Q: The target is N-acetylglucosaminylphosphatidylinositol deacetylase from Aspergillus.

Target sequence: MKTYGLWSTLAALGSFTLSSAKTINFVAHEDDDLLFLSPDLIRDILSGEPIRTVFLTAGDAGLGSDYWNAREEGSRAAYARMAVASNNWDEDVIFVGDKSITLYTLQDDDDISLAFMHLPDGNMDGTGFGPDQNDSLQKLWNGDIDVIRTIDGSGIEYTRDELLETIAALIDDFDPDEVKTGDYVNDFGDGDHSDHYACGYFVDNALQQADSDAGLTGYYGYPIQYMDVNLDDSDIEDKTNIFYEYADYDTATCASDDACSSRPESAWLLREYEV

Starting binder: MKKVAFPEEIEGYLNNFKDSDDEVVKAFYEKLWNNPDEITVEEVIEALKEAGIGPETIQIMFMNPGGEESDEEKEEAFVEDLRERIKEKREEEE

Structure prediction before any mutation:
């Protein structure tokens, strides 16, 4: 009988069983999750625990639906790739009161889902884009506008309180162990995208309103480009390959080592930092 | 934050300048190689644009990351990283 070997095996199993959690992510734009919440995202997918990512904006940059629909296709392709599954999804709707939110569930793994709220991209500085009536999450958070509207033609509007209540309901209904989001600690204008901060603020506040004991993790966005490289080669390779799967659908970014080498994405792919 | 802007990624930007077919970028790289201390922030920004890097991407590159540093200080740090790397490359070629 090998008592010491069994003890070591039990310790390894105990460590393994403590590493998994049911996670809901809230990010502002398509790719924020792949660039700034990864490789934690990849590990969460591979753990086999249920995971949902909620995108607050369409990431449209004031462009038409062909552009942001393609970005959503990229997100679906990237998540199917992470799950090692066919890129086939069931489309459904989440209802929170009179708000309807587009939901995709992976056909080969119904523990993986993506929700798209289709709010307007707020621009870097929160000033919004003309085609979207210059609305932004920052303006809603600050009280500069009373409502923010979807850009998908559905006619859905959110007051600040209704957006908080909706996010809280999404958290309660999913019943996660962990909530992950953007930078809820630092201030607008501190070097990240306005929507990254606003998403974090809404999620932090909504979680406090939710009937949930979930942990909250926030992630730095763009500022990681000035921090030390902290990913190893294996994590960089996995994160990069998944990002390139997405990036083939997004004409505004880079989808290869060569194309990215003179862009800030090359810096972001090497790094992941919690706030 | 570290005092350098993009310590591990500066090489990609240098290669993009070096390999460019654009005459403005070629002249910029020649000046950077021969007289790195004479390179200005304005010249670097122009070279980035002429090398095909869009204005939104340039803005992202130099946004202040929540510190006491200004965007201008980040731009100057990037220029200094280019200078330092070029001086190292010149020493290697001896």
């Amino acid at each position: 009988m090998k008592t010491y070997g069994l003890w070591s095996t039990l310790a390894a199993l105990g460590s393994f069983t403590l590493s998994s959690a049911k996670t809901i992510n809230f990010v502002a734009h398509e790719d924020d999750d792949l660039l700034f919440l990864s490789p934690d995202l990849i590990r969460d997918i591979l753990s086999g625990e249920p995971i949902r990512t909620v995108f607050l904006t369409a990431g449209d940059a004031g462009l038409g639906s062909d552009y942001w629909n393609a970005r959503e296709e990229g997100s679906r392709a990237a998540y199917a790739r992470m799950a090692v599954a066919s890129n086939n999804w069931d489309e459904d709707v989440i209802f929170v009161g009179d708000k309807s939110i587009t939901l995709y569930t992976l056909q080969d793994d119904d523990d993986i889902s993506l929700a798209f709220m289709h709010l307007p991209d707020g621009n870097m500085d929160g000033t919004g884009f003309g085609p979207d009536q210059n609305d932004s999450l920052q303006k809603l958070w600050n009280g500069d506008i009373d409502v923010i509207r979807t850009i998908d033609g559905s006619g859905i509007e959110y007051t600040r309180d209704e957006l908080l209540e909706t996010i809280a309901a999404l958290i309660d209904d999913f019943d996660p162990d962990e909530v992950k989001t953007g930078d809820y600690v630092n201030d607008f204008g501190d070097g990240d995208h306005s929507d990254h901060y606003a998403c974090g603020y809404f999620v932090d506040n909504a979680l406090q309103q939710a009937d949930s004991d979930a942990g909250l993790t926030g992630y730095y966005g763009y500022p990681i480009q000035y921090m030390d490289v902290n990913l190893d080669d294996s994590d960089i390779e996995d994160k990069t390959n998944i990002f390139y799967e997405y990036a083939d659908y997004d004409t505004a970014t880079c989808a290869s080592d060569d194309a990215c080498s003179s862009r800030p994405e090359s810096a972001w792919l090497l790094r992941e930092y919690e706030v | 934050m570290k005092k350098v802007a993009f310590p591990e990624e500066i090489e990609g930007y240098l290669n993009n300048f070096k390999d460019s077919d654009d005459e403005v970028v070629k002249a910029f790289y020649e000046k950077l190689w021969n007289n790195p201390d004479e390179i200005t922030v304005e010249e670097v920004i122009e070279a980035l644009k002429e090398a095909g890097i869009g204005p939104e991407t340039i803005q992202i590159m130099f946004m202040n990351p929540g510190g006491e540093e200004s965007d201008e200080e980040k731009e100057e740090a990037f220029v200094e990283d280019l200078r330092e790397r070029i001086k190292e490359k010149r020493e290697e070629e001896e």

A: Every structure and every effect on binding described here is computed, not measured.

Q: The first mutant changes the binder's glutamine 59 to methionine. What happens?

A: Gln59, in helix 4, rests against the target's Met124. The change is predicted to be harmless but brings no gain, so the starting design remains the baseline, the best design so far. Methionine touches the same residue, which suggests that this contact does not need glutamine's polar amide.

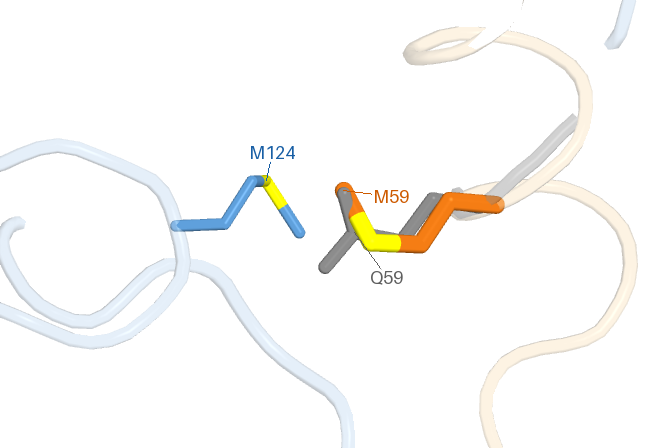
Glutamine 59 to methionine, with the old side chain in gray, the new one in orange and the target's Met124 in blue. Each close-up shows one of several predicted models, with close polar atoms joined by dashes; only those that persist from model to model count as bonds in the text.

Q: What about glutamine 59 to arginine?

A: This replaces the same contact with target Met124. It is predicted to impair binding severely and is dropped. The model finds no reliable placement for the binder, so there are no new contacts to read. Perhaps a neutral chain fits beside that nonpolar methionine where a longer, charged one does not.

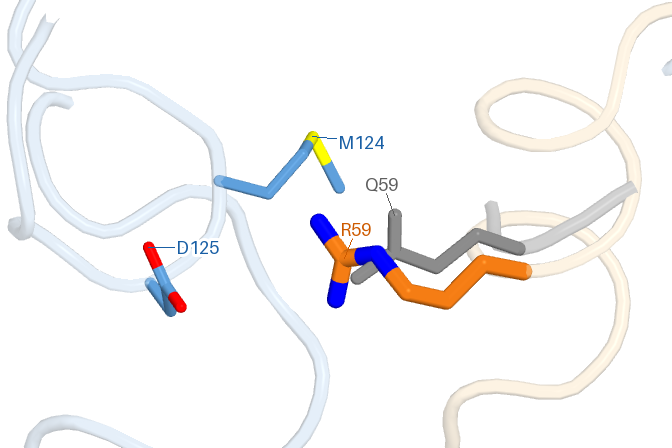
Glutamine 59 to arginine, shown with the target's Met124 and Asp125.

Q: And alanine 5 to valine?

A: Ala5 sits in a binder loop and has no lasting contact with the target. The calculation is indifferent to the change, and the baseline stands. Valine makes no lasting contact either, so its extra bulk seems to go unused.

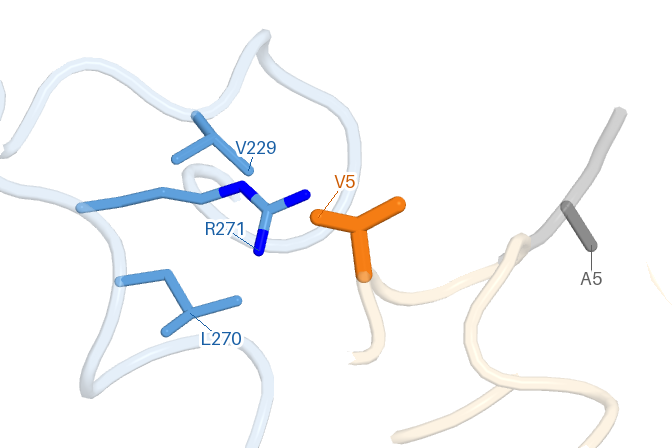
Alanine 5 to valine, with target residues Val229, Leu270 and Arg271.

Q: The next mutant combines aspartate 22 to asparagine with asparagine 64 to proline. How does it fare?

A: Both lie in binder loops. Asp22 has no regular partner on the target, while Asn64 forms a backbone-to-backbone hydrogen bond with target Gly191. The pair is predicted to improve binding and becomes the baseline.

Asn22 still has no partner. Pro64 gives up the hydrogen bond and only grazes the target's Asp190, Gly191 and Tyr226. Binder Met63 gains a backbone hydrogen bond to target Tyr226, while binder Pro65 loses touch with target Pro223. Proline restricts the backbone and may hold the loop in a useful shape, but neither change is tested alone.

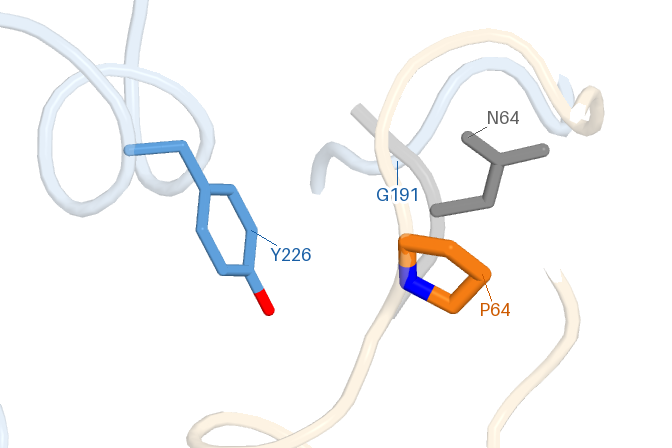
Asparagine 64 to proline, with the target's Gly191 and Tyr226.

Q: In that loop, what about methionine 63 to proline together with proline 65 to alanine?

A: Met63 lies against the target's Met124 and Gly191 and makes that bond to Tyr226, which binder Pro65 also touches. The calculation strongly disfavors this mutant, and it is set aside. No dependable bound structure emerges. Proline lacks both methionine's reach and a backbone NH, and alanine is more flexible than proline, so either change could upset the loop.

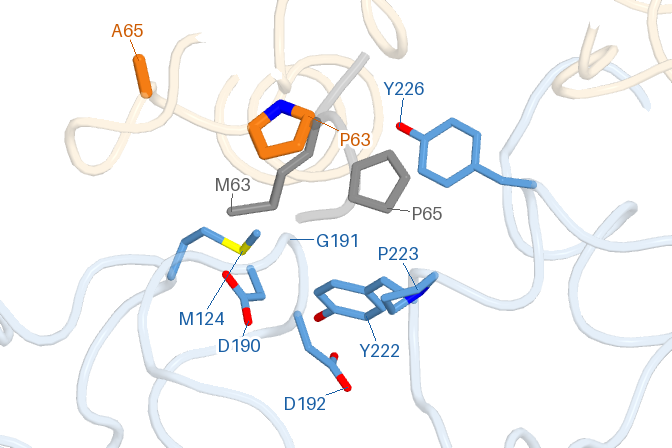
Methionine 63 to proline and proline 65 to alanine, with target residues including Met124, Gly191 and Tyr226.

Q: How about tyrosine 13 to isoleucine plus isoleucine 60 to tyrosine?

A: Tyr13, in helix 1, leans on the target's Ser262 and Arg263. Ile60, in helix 4, nestles among the target's Met124, Tyr222 and Trp268, with a backbone hydrogen bond to Gln225. The combination is expected to hurt badly and is not kept. The model cannot place the binder with confidence. Tyrosine may be too large for the space around position 60, though losing the ring at 13 could also be responsible.

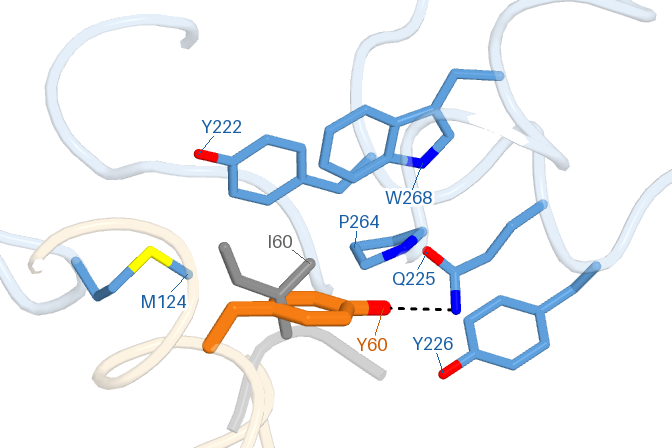
Isoleucine 60 to tyrosine, with target residues including Met124, Tyr222, Gln225 and Trp268.

Q: What does phenylalanine 62 to leucine do?

A: Phe62, in helix 4, only brushes the target's Tyr226. By the model, the mutant is far less likely to bind, so phenylalanine stays. The binder's position becomes uncertain, and so faint a contact does not explain the loss. One possibility is that the ring supports the binder's own fold.

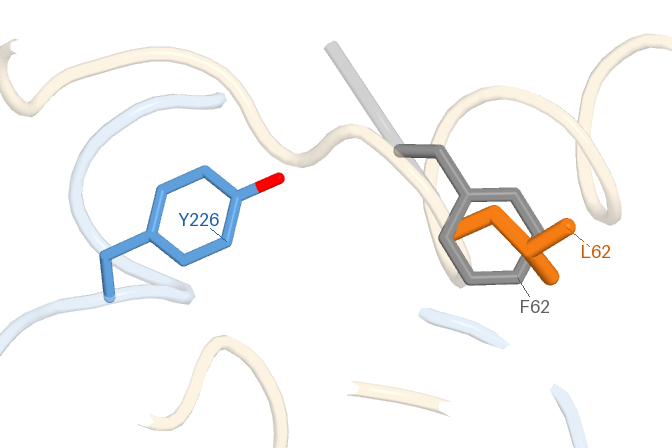
Phenylalanine 62 to leucine, with the target's Tyr226.

Q: And asparagine 16 to methionine?

A: Asn16, in helix 1, touches the target's Ser262 and hydrogen-bonds to it. The change is predicted to be helpful and joins the baseline. Met16 keeps the contact without the hydrogen bond, and binder Ile60 now also reaches target Pro264. A surface hydrogen bond competes with water and can be worth little, so a flexible nonpolar chain may offer a better fit here.

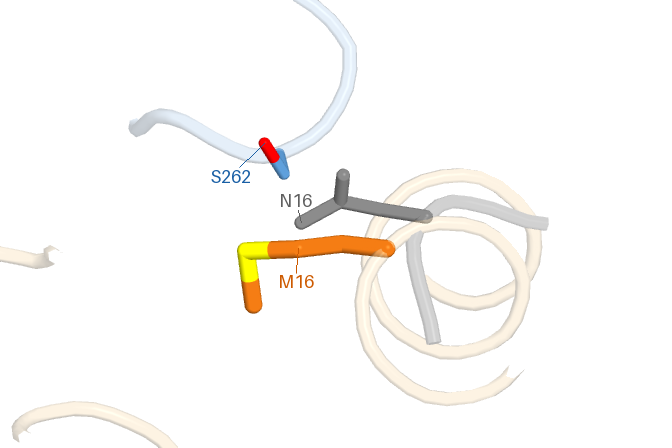
Asparagine 16 to methionine, with the target's Ser262.

Q: What happens with phenylalanine 6 to leucine?

A: In this baseline, Phe6 sits in a loop and just skims the target's Gln225 and Arg271. The change is predicted to impair binding and is left out. Leucine settles against target Val229 instead. The smaller side chain may cover this patch less well, but the contacts give no clear reason.

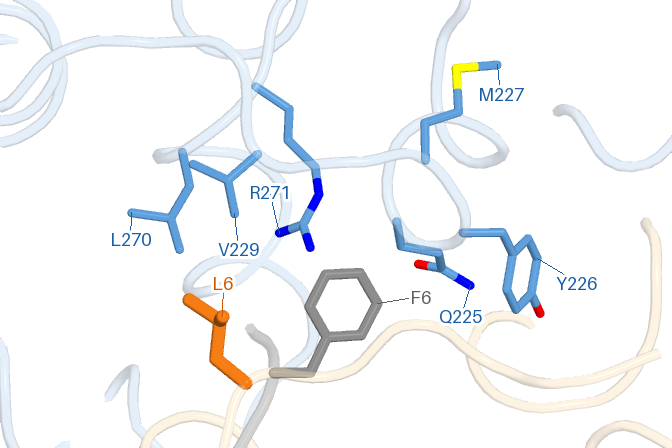
Phenylalanine 6 to leucine, with target residues including Gln225, Val229 and Arg271.

Q: What about glutamate 9 to arginine?

A: Glu9, in helix 1, touches the target's Ala267 and forms a salt bridge with its Arg271. The change is predicted to be very harmful, and the baseline holds. Arg9 lies against the target's Pro264 and Ala267, with no salt bridge. Binder Tyr13 gains a hydrogen bond to the backbone of target Ser262 but loses target Arg263. The likely cause is the charge reversal, which replaces an attractive pair with two positive groups.

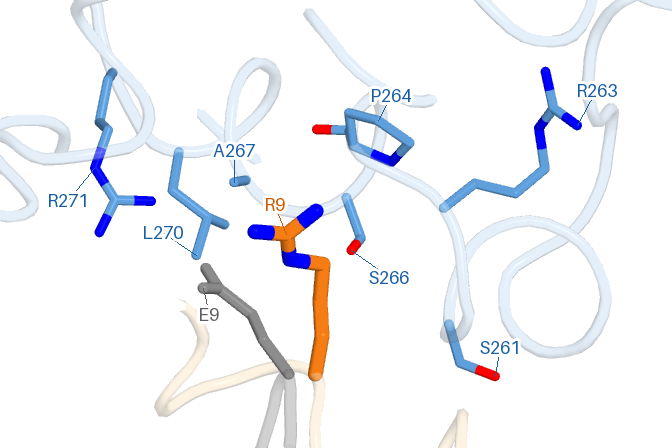
Glutamate 9 to arginine, with target residues including Pro264, Ala267 and Arg271.

Q: How does tyrosine 13 to histidine fare alongside methionine 61 to leucine?

A: Tyr13 spans the target's Ser262 and Arg263. Met61, in helix 4, rests on target Pro264 and makes a backbone hydrogen bond to target Tyr226. This mutant is heavily disfavored by the calculation and is discarded.

His13 touches Ser262 and bonds to its backbone but misses Arg263, while Leu61 loses the hydrogen bond and only grazes its two partners. Binder Phe6 and Glu56 pick up target Ala267 and Met124, respectively, but the binder's Glu9 salt bridge goes, as does its Lys74 contact with Tyr226. Shorter side chains may shift the whole interface, though the blame cannot be divided between them.

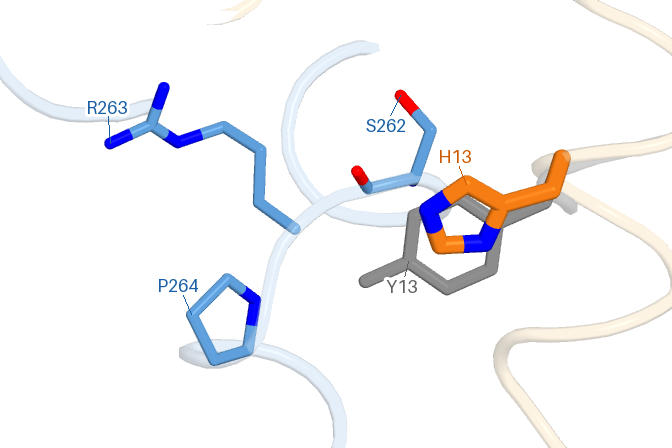
Tyrosine 13 to histidine, with the target's Ser262, Arg263 and Pro264.

Q: And tyrosine 13 to glutamine, on its own?

A: This again removes the tyrosine lying on target Ser262 and Arg263. It is expected to hurt, so tyrosine stays. Gln13 keeps only Ser262. Binder Thr57 gains a hydrogen bond to Arg263, and the same Phe6 and Glu56 contacts appear. However, the binder loses its Glu9 salt bridge, its Met61 bond to target Tyr226 and its Met63 contact with target Gly191. Tyrosine's broad ring probably helps seat the binder so that these other contacts can form.

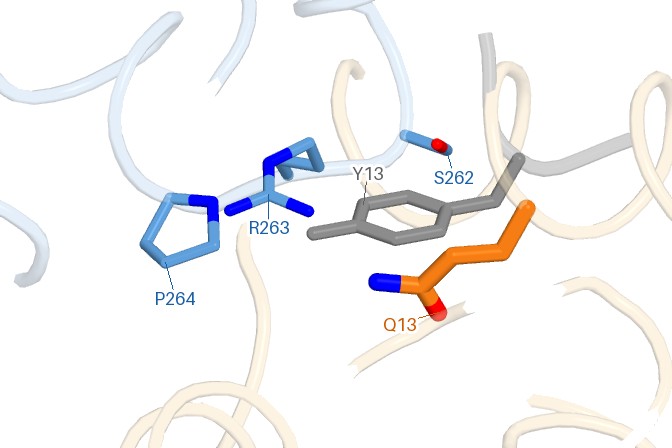
Tyrosine 13 to glutamine, with the target's Ser262, Arg263 and Pro264.

Q: What does aspartate 71 to glutamate do?

A: Asp71, in helix 5, has no consistent contact with the target. The calculation favors the change, and it enters the baseline. Glu71 carries the same charge on a chain one carbon longer and has no consistent contact either, but binder Lys2 gains a salt bridge with target Asp228. The benefit seems indirect, and the contacts do not show how it arises.

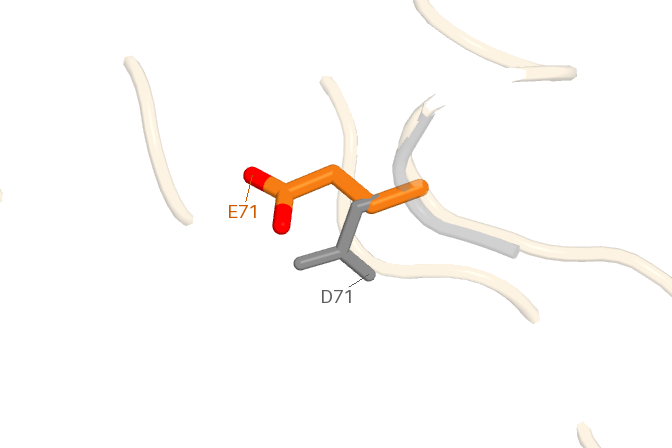
Aspartate 71 to glutamate, with no target residue near enough to be drawn.

Q: How about methionine 63 to valine?

A: Met63 now touches the target's Met124, Gly191 and Asp192, with its backbone bonded to Tyr226. The change is predicted to be harmless, without being helpful, so the baseline is unchanged. Valine keeps all of these but Asp192. The binder's Lys2 salt bridge and its Ile60 contact with Met124 also disappear. A smaller nonpolar residue seems adequate as long as the backbone bond survives.

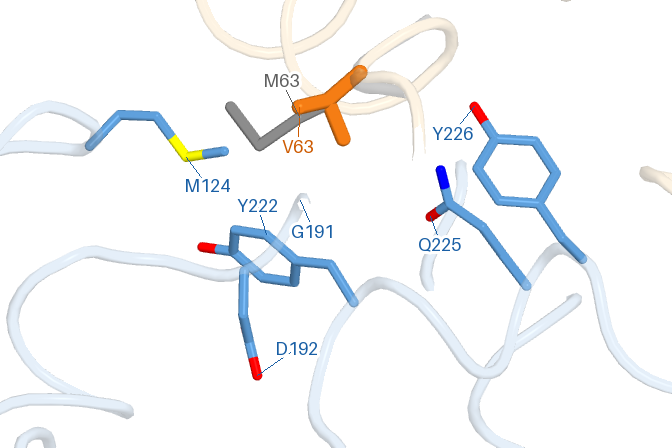
Methionine 63 to valine, with target residues including Met124, Gly191, Asp192 and Tyr226.

Q: What about phenylalanine 6 to leucine on the current baseline?

A: Here Phe6 rests against the target's Gln225 and Ala267. By the model, the mutant is about as likely to bind as the baseline, and it is not adopted. Leucine makes only glancing contact with target Val229. Since the same change is disfavored on the earlier baseline, its effect may depend on context, but the contacts do not explain the difference.

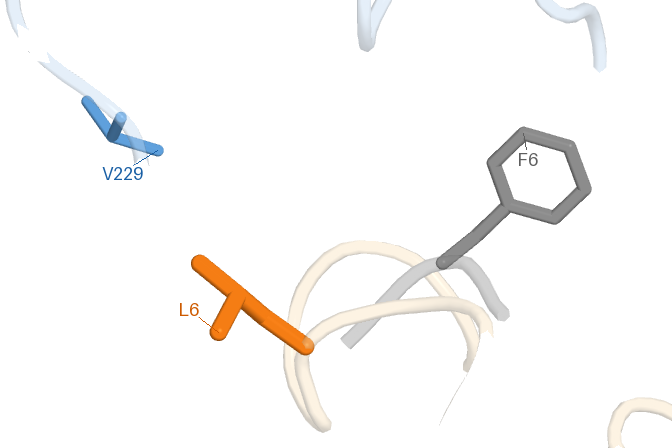
Phenylalanine 6 to leucine, with the target's Val229.

Q: Which design comes out best overall?

A: It carries aspartate 22 to asparagine, asparagine 64 to proline, asparagine 16 to methionine and aspartate 71 to glutamate. By the model it is far more likely to bind than the starting design, and its interface is predicted with confidence.

Final binder: MKKVAFPEEIEGYLNMFKDSDNEVVKAFYEKLWNNPDEITVEEVIEALKEAGIGPETIQIMFMPPGGEESEEEKEEAFVEDLRERIKEKREEEE

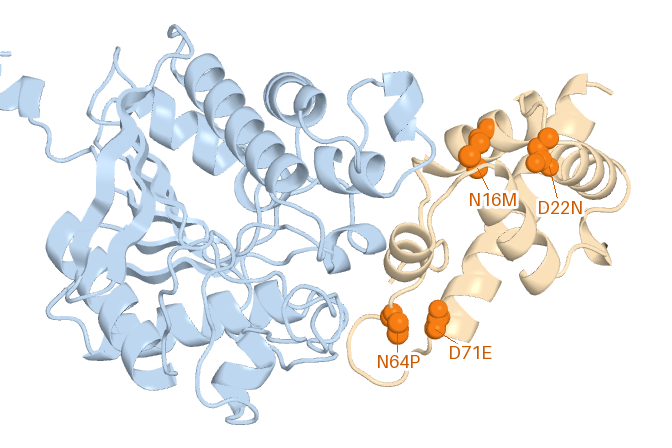
The whole final complex, with the target in pale blue, the binder in pale orange and the side chains that differ from the start as orange spheres.

Q: So what does this target want from a binder?

A: On binder helix 1, the predictions favor an acidic residue at 9 to pair with target Arg271, tyrosine at 13 across target Ser262 and Arg263, and methionine over asparagine at 16.

On helix 4, they favor keeping nonpolar Ile60 among the target's Met124, Tyr222, Pro264 and Trp268, and Met61 on Pro264, although neither is changed alone. Phe62 is also preferred, despite its slight contact. The backbone at binder positions 60, 61, 63 and 66 supplies hydrogen bonds to the target's Gln225, Tyr226 and Asp190. Binder position 59 accepts glutamine or methionine, and 63 accepts methionine or valine. The binder's Pro64 and Asn22 are favored as a pair, Glu71 appears to help indirectly, and phenylalanine is the safer choice at 6.

The predictions argue against arginine at 9 or 59, glutamine at 13 and leucine at 62. They also disfavor mutants with tyrosine at 60, leucine at 61 or proline at 63, though each comes with a second change that may share the blame.